The starting design was a nanobody set against a SpoIIAA-like protein from Pseudomonadota.

Target sequence: MIAILPAPPHLAAFRFDGLLSGEDFDVCVGEVERRLATQPRINLFCDMTRHGGITLDALAKDMRYAFGHFGELGRYARCAIVTDRPWIAAIAGVEDAMLSHTEMRCFAPAQREAAMAWAREVPSGPR

Starting nanobody: QVQLQESGGGLVQAGGSLRLSCAASGRTDGIEAMAWFRQTPGKEREFVAAIDWSDGYKLYADSVKGRLTISRGNAKNTVSLQMNVLKPDDTAVYYCAAIVSEDNKIKFYWGQGTQVTVSS

In silico complex, binder last:
């Protein structure tokens, strides 16, 4: 299950409850595509504090599929991930070299406001 | 600021066992997890196993589930990887990693690696 969070035009912000379904993925794709229609680069904010049992493999596959599916890698400047165990998301990032164009930061739930503030900053240009 | 030293690698026949150990020193108070990765020549580093430093939650790569076990070692700031039913495909340099929270970022500190060779 997924909720789209209020955000400025250059930010796609989500809260995830449990594993992504095909329908949840379609919601994410639609929101990202809508923002990319008017913005050359966007930031992402993903609140994963309510996922119930996502595995490293599932997380890595979702990240790889999402970045590959959402178009060119240069269109995503920042990705903020909020999770009970930020080190799990960081491990997924180590295994996925396609994140070289995107700055990923992982935050504990207590740092959610800092994560959102960082994700709301206007993206710098590519390079 | 975190130094890691691996030990326990070596040559073993297929079906055999090894226990790897890693000791962390330096500024260890920010460690959130300890992990093992491995790398074969010409490939990128591959995640093997990790353990949450606060509550002991464990995460394994699917390729090693049921054969490899990560645990906290007997010595302070030590992590172990028990490797059972070893296969030639497990041959790699095994790296210990400390996963540390600094300035709202996650940083990785890496050991020098220890060679594990599984002969058929």
């Amino acid at each position: 299950m997924i909720a789209i969070l209020p955000a400025p035009p250059h930010l796609a912000a989500f809260r995830f409850d449990g594993l992504l379904s095909g329908e949840d993925f379609d919601v994410c794709v639609g929101e990202v595509e809508r923002r990319l229609a008017t913005q050359p680069r966007i930031n992402l904010f993903c609140d994963m504090t309510r996922h119930g049992g996502i595995t490293l493999d599932a997380l890595a596959k979702d990240m790889r599929y999402a970045f590959g599916h959402f178009g060119e890698l240069g269109r995503y400047a920042r990705c903020a991930i909020v999770t009970d165990r930020p080190w799990i998301a960081a491990i997924a990032g180590v295994e996925d070299a396609m994140l070289s164009h995107t700055e990923m930061r992982c935050f504990a739930p207590a740092q959610r406001e800092a994560a959102m503030a960082w994700a709301r900053e206007v993206p710098s240009g590519p390079r | 600021q975190v130094q890691l030293q691996e030990s326990g690698g070596g040559l073993v026949q297929a079906g055999g066992s090894l226990r790897l150990s890693c000791a962390a020193s330096g500024r260890t108070d920010g460690i959130e997890a300890m992990a093992w990765f491995r790398q074969t020549p010409g490939k990128e580093r591959e995640f093997v196993a990790a353990i949450d430093w606060s509550d002991g939650y464990k995460l394994y790569a699917d390729s090693v589930k049921g054969r490899l076990t990560i645990s906290r070692g007997n010595a302070k700031n030590t992590v172990s990887l028990q490797m059972n039913v070893l296969k030639p495909d497990d041959t790699a340099v095994y790296y210990c990693a400390a996963i540390v929270s600094e300035d709202n970022k996650i940083k990785f500190y890496w050991g020098q690696g220890t060679q594990v060779t599984v002969s058929s």

All structures and outcomes here are computational predictions, untested by experiment. Positions are numbered sequentially along each chain, without an antibody numbering scheme.

The binder sat across the target helix carrying P86, W87, A90 and I91. Its A33, A50, Y57, L59 and I99 gathered around W87, while framework residues F37 and F47 covered I91. In CDR2, D52 and D55 formed salt bridges with the target's R85. CDR3 reached the target strand around R105 and F107.

## Step 1

The first edit was D to T at position 52. The predicted call was greatly reduced binding. The binder's D52 had paired with the target's R85 and had both hydrogen-bonded to and packed against W87. With threonine, no reliable pose emerged. A neutral, branched side chain presumably could not replace a carboxylate serving both residues.

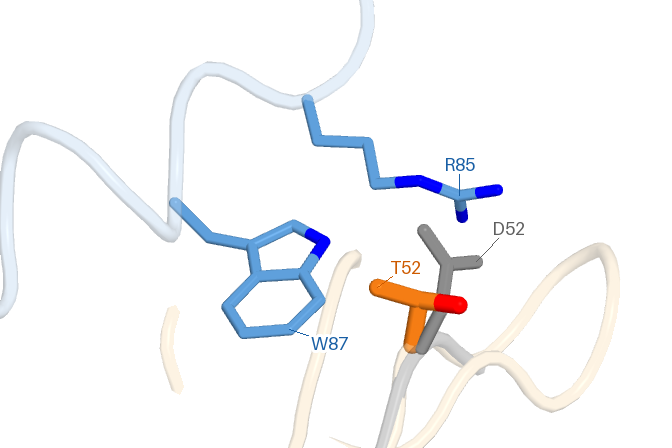
D to T at position 52, overlaid on the earlier pose near target R85 and W87, with the old side chain gray, the new one orange and target residues blue. Dashes in these pictures mark polar contacts in a single prediction; the text goes by what most predictions agree on, which may be fewer bonds.

## Step 2

With L to I at position 59 and I to K at position 106, predicted binding deteriorated sharply. The binder's L59 had touched target L56, W87 and I88, and its I106 had lain against P86 and A90. The variant could not be placed confidently. Either altered branching or a charge on a nonpolar patch could have been responsible.

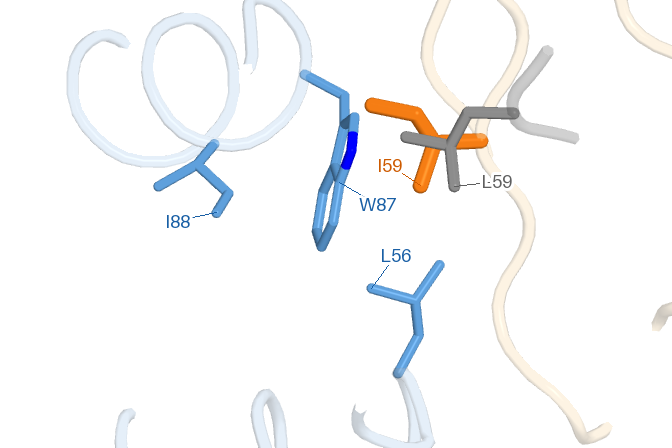
L to I at position 59, with target L56, W87 and I88.

## Step 3

Changing I to P at position 106 made the binder more potent in the prediction, and this became the baseline. The CDR3 residue kept target A90 and exchanged P86 for M104. Elsewhere, binder N104 picked up target R105, L59 reached D57, and E46 gained a backbone hydrogen bond to E95. Proline restricts the backbone and may have helped settle the loop as it then stood.

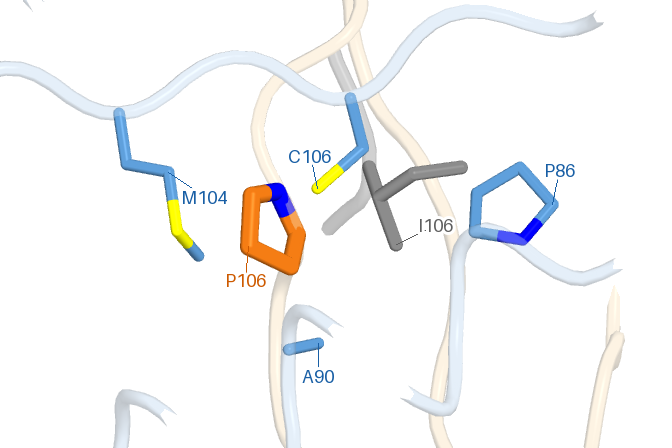
I to P at position 106, with target P86, A90, M104 and C106.

## Step 4

Against the baseline, A to Y at position 50 came out far worse in predicted binding. The small CDR2 alanine had sat directly against the target's W87, and tyrosine left no dependable pose. There was probably no room for a second aromatic ring there.

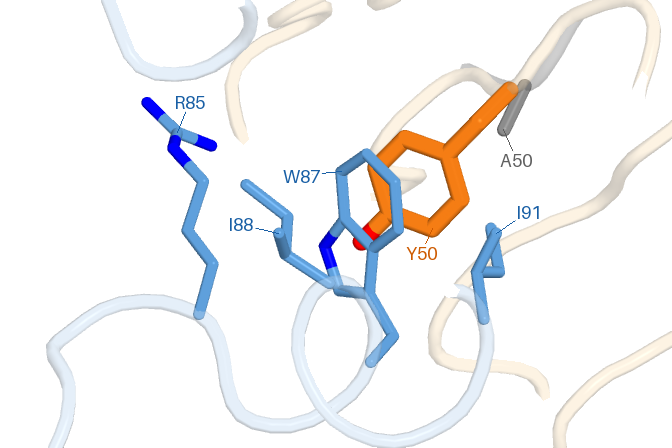
A to Y at position 50, overlaid on the earlier pose near target R85, W87, I88 and I91.

## Step 5

Upon N to F at position 104, the complex was predicted to form about as readily, and the baseline stayed. Both residues packed against target R105 and F107 and made a backbone-to-backbone hydrogen bond with C106. Phenylalanine gave up asparagine's additional bonds to C106 and Q111, suggesting that these were dispensable or offset by the ring's packing.

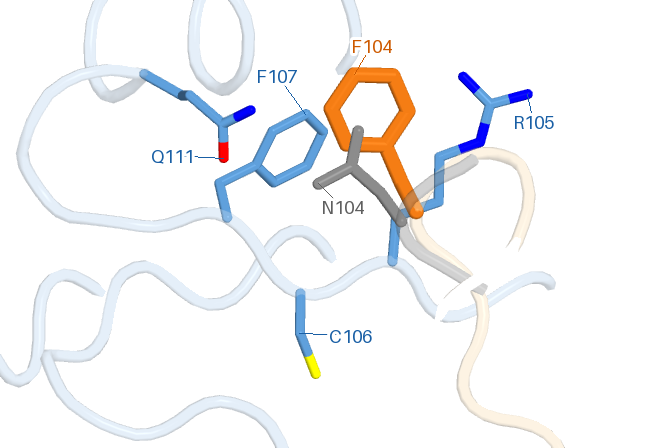
N to F at position 104, with target R105, C106, F107 and Q111.

## Step 6

Next came D to R at position 55 with D to A at position 103. The prediction was a steep drop in binding, with no trustworthy pose. Binder D55 had paired with target R85, whereas D103 had only grazed R105. Placing a positive charge beside R85 seemed the likelier cause, though the edits were not separated.

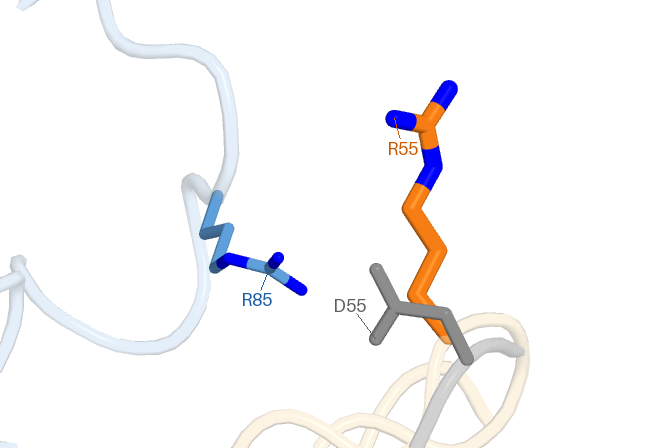
D to R at position 55, overlaid on the earlier pose near target R85.

## Step 7

For the variant with S to L at position 101, predicted binding improved, and the edit joined the baseline. Serine had made no consistent contact from this CDR3 position, but leucine reached the target's P86. Covering that nonpolar ring plausibly outweighed the loss of binder E46's hydrogen bond to target E95.

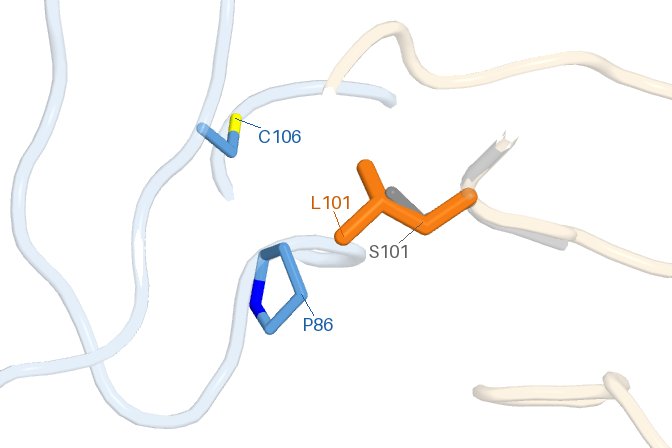
S to L at position 101, with target P86 and C106.

## Step 8

Together, E to V at position 32 and N to F at position 104 raised the binder's expected potency, and both were kept. In CDR1, valine touched target P86 and W87 as glutamate had. Binder F104 retained its predecessor's packing and backbone pairing. Removing a charge beside nonpolar rings may have helped, especially as F104 alone had been neutral, but valine was never tried by itself.

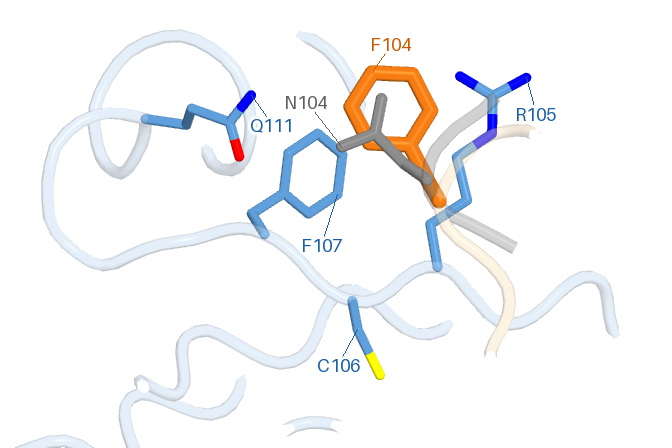
N to F at position 104, with target R105, C106, F107 and Q111.

## Step 9

Relative to the baseline, Y to Q at position 57 with K to T at position 58 was computed to bind better, and both edits were carried forward. In CDR2, glutamine kept tyrosine's contact with target L56 but left R85. Threonine brushed L56, where lysine had made no steady contact. Binder D62 lost a salt bridge to target K61. These contacts did not explain the gain.

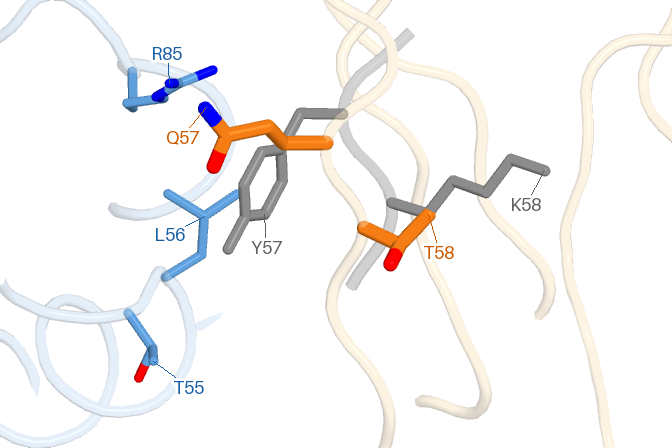
Y to Q at position 57 and K to T at position 58, with target T55, L56 and R85.

## Step 10

After I to M at position 99 and K to R at position 105, the modelled complex formed far less readily. Binder I99 had spanned target W87 and I91, while methionine reached only W87. The new arginine gained a salt bridge to target E103 but also approached the target's own R105. Poorer packing, charge repulsion or both could have cost binding.

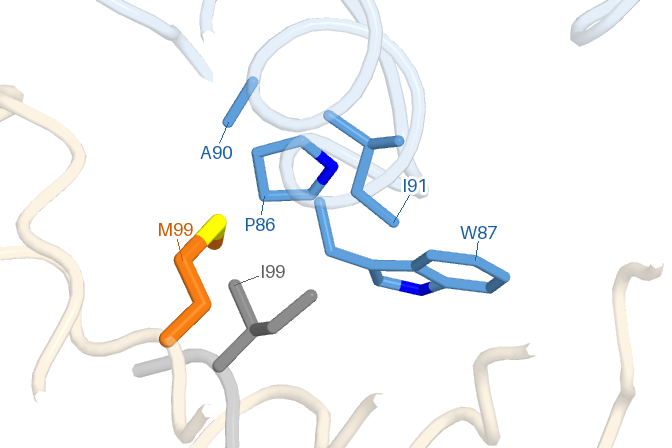
I to M at position 99, with target P86, W87, A90 and I91.

## Step 11

This step combined F to N at position 104 with P to I at position 106. The predicted call was essentially no change, so the baseline stood. Asparagine regained its extra hydrogen bond to the backbone of target C106. Isoleucine kept A90 and C106 but lost M104 and P86, the latter now touched by binder V32. Proline was evidently not essential in this setting.

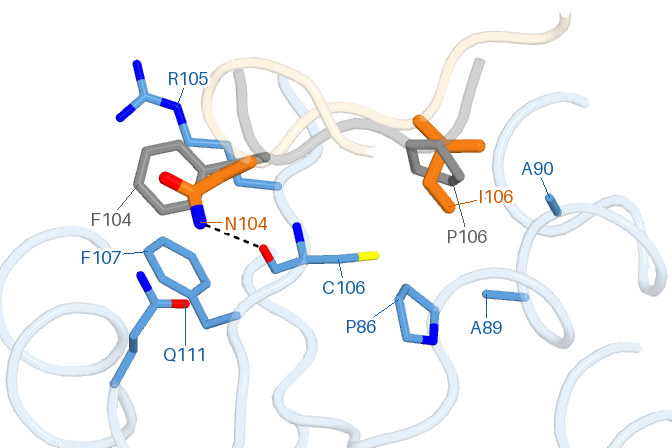
F to N at position 104 and P to I at position 106, with target P86, A90, R105, C106 and F107.

## Step 12

With L to F at position 59 and I to L at position 99, predicted binding worsened greatly. Phenylalanine kept target W87 and traded D57 for L56 and R85, while binder K65 lost its salt bridge to D57. Leucine at 99 missed target I91, as methionine had. The larger ring may have displaced its neighbours, or isoleucine's shape may have been needed.

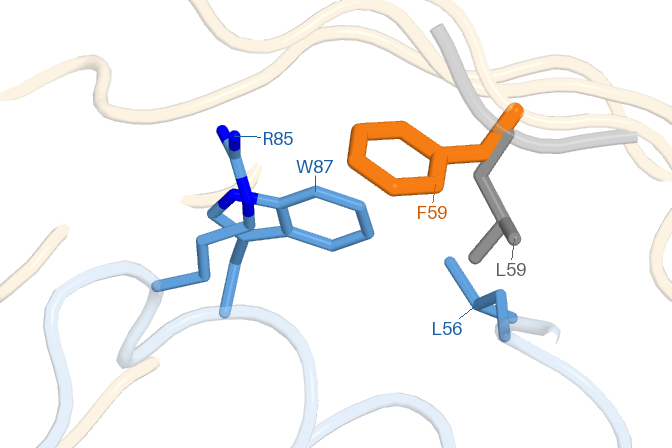
L to F at position 59, with the old binder overlaid on the new pose near target L56, R85 and W87.

## Step 13

Changing D to T at position 55 left the binder far less potent in the prediction. The salt bridge with target R85 vanished, and threonine found no steady partner. The pose shifted, and the binder's Q57, K65 and P106 lost target L56, D57 and P86, respectively. This lone edit suggested that the aspartate helped hold the whole binder in place.

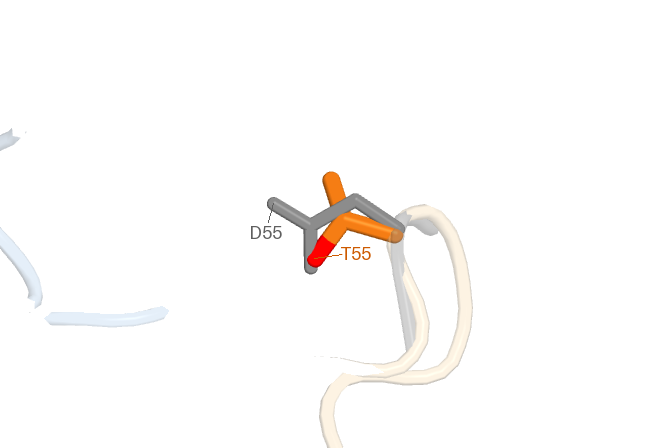
D to T at position 55, with the old binder overlaid on the new pose and no target residue near enough to draw.

## Step 14

Compared with the baseline, F to Y at position 104 was equivalent in predicted binding and was not adopted. Tyrosine kept the packing on target R105 and F107 and the backbone bond to C106. Its hydroxyl added no contact, consistent with a position that relied mainly on its backbone.

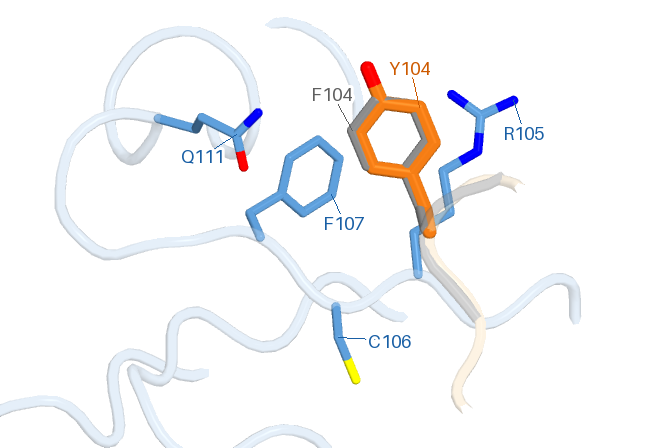
F to Y at position 104, with target R105, C106, F107 and Q111.

## Step 15

Upon P to I at position 106 and F to R at position 108, the complex was expected to form about as readily, leaving the baseline unchanged. Isoleucine kept all of proline's contacts except target M104. Arginine, late in CDR3, retained target A90 and exchanged I91 for a salt bridge with E95, which may have compensated for the lost packing.

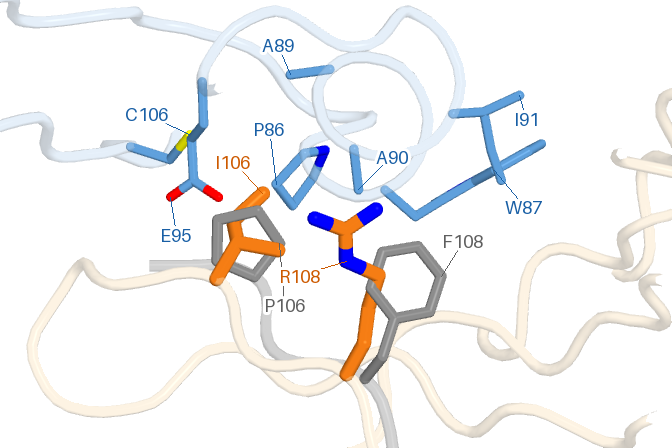
P to I at position 106 and F to R at position 108, with target P86, A90, I91, E95 and C106.

## Step 16

The next pair was D to V at position 52 and L to M at position 59. The predicted call was much weaker binding, without a credible pose. Valine could not make the aspartate's polar bonds to target R85 and W87, echoing step 1. Methionine replaced a leucine lying against target D57 and W87, and its share of the loss was unknown.

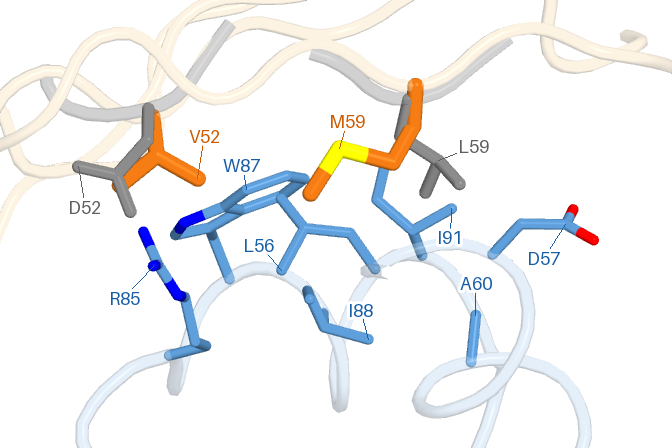
D to V at position 52 and L to M at position 59, overlaid on the earlier pose near target L56, D57, R85 and W87.

## Step 17

For D to W at position 55, predicted binding fell steeply, and no convincing pose remained. Arginine, threonine and tryptophan differ widely, yet none can form a salt bridge with target R85. The missing negative charge was the simplest common explanation.

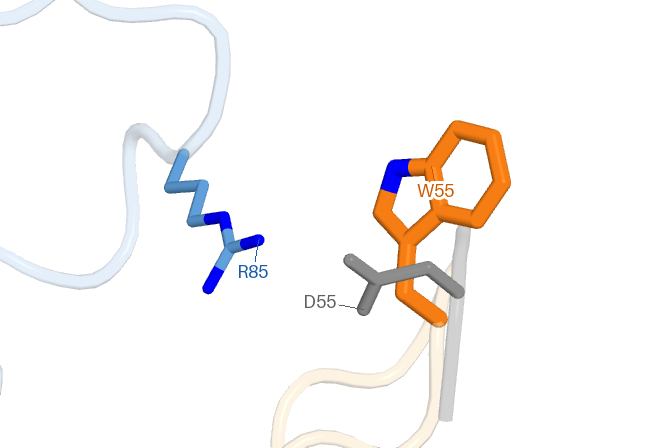
D to W at position 55, with target R85.

## Step 18

Combining L to G at position 101 with P to I at position 106 made the binder much less potent in the prediction. Glycine lost leucine's contact with target P86, while isoleucine kept P86 and A90 but left M104 and C106. Since isoleucine had been tolerated in steps 11 and 15, suspicion fell on glycine, which removes packing and can loosen a loop.

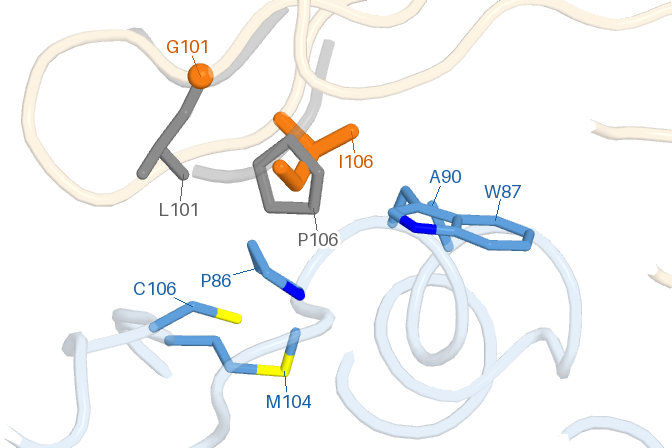
L to G at position 101 and P to I at position 106, with target P86, W87, A90, M104 and C106.

## The resulting design

The best design was the baseline from step 9, carrying V32, Q57, T58, L101, F104 and P106. It had a confidently modelled interface and was predicted to bind far better than the start.

Final nanobody: QVQLQESGGGLVQAGGSLRLSCAASGRTDGIVAMAWFRQTPGKEREFVAAIDWSDGQTLYADSVKGRLTISRGNAKNTVSLQMNVLKPDDTAVYYCAAIVLEDFKPKFYWGQGTQVTVSS

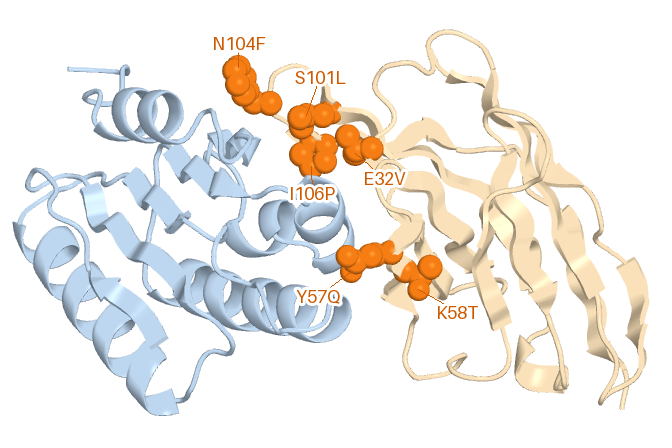
The final complex, with the target pale blue, the binder pale orange and side chains that differ from the start as orange spheres.

## What the target wanted

The predictions favored aspartates at binder positions 52 and 55, both paired with target R85, with D52 also bonding to W87. Around target P86, W87 and I91, they favored closely fitted nonpolar side chains: a small alanine at 50, leucine at 101 and, on less direct evidence, valine at 32. Binder L59 and I99 looked worth keeping, although their replacements came only in paired edits. The binder's A33, F37 and F47 lined the same helix but were never varied.

There was more freedom elsewhere in CDR3. Position 104 accepted asparagine, phenylalanine or tyrosine while keeping its backbone bond to target C106. Position 106 suited proline or, in later combinations, isoleucine, and arginine at 108 was tolerated alongside that isoleucine.

The predictions argued most clearly against removing either negative charge beside R85 or crowding W87 from position 50, and more tentatively against stripping away the side chain at 101 that covered P86.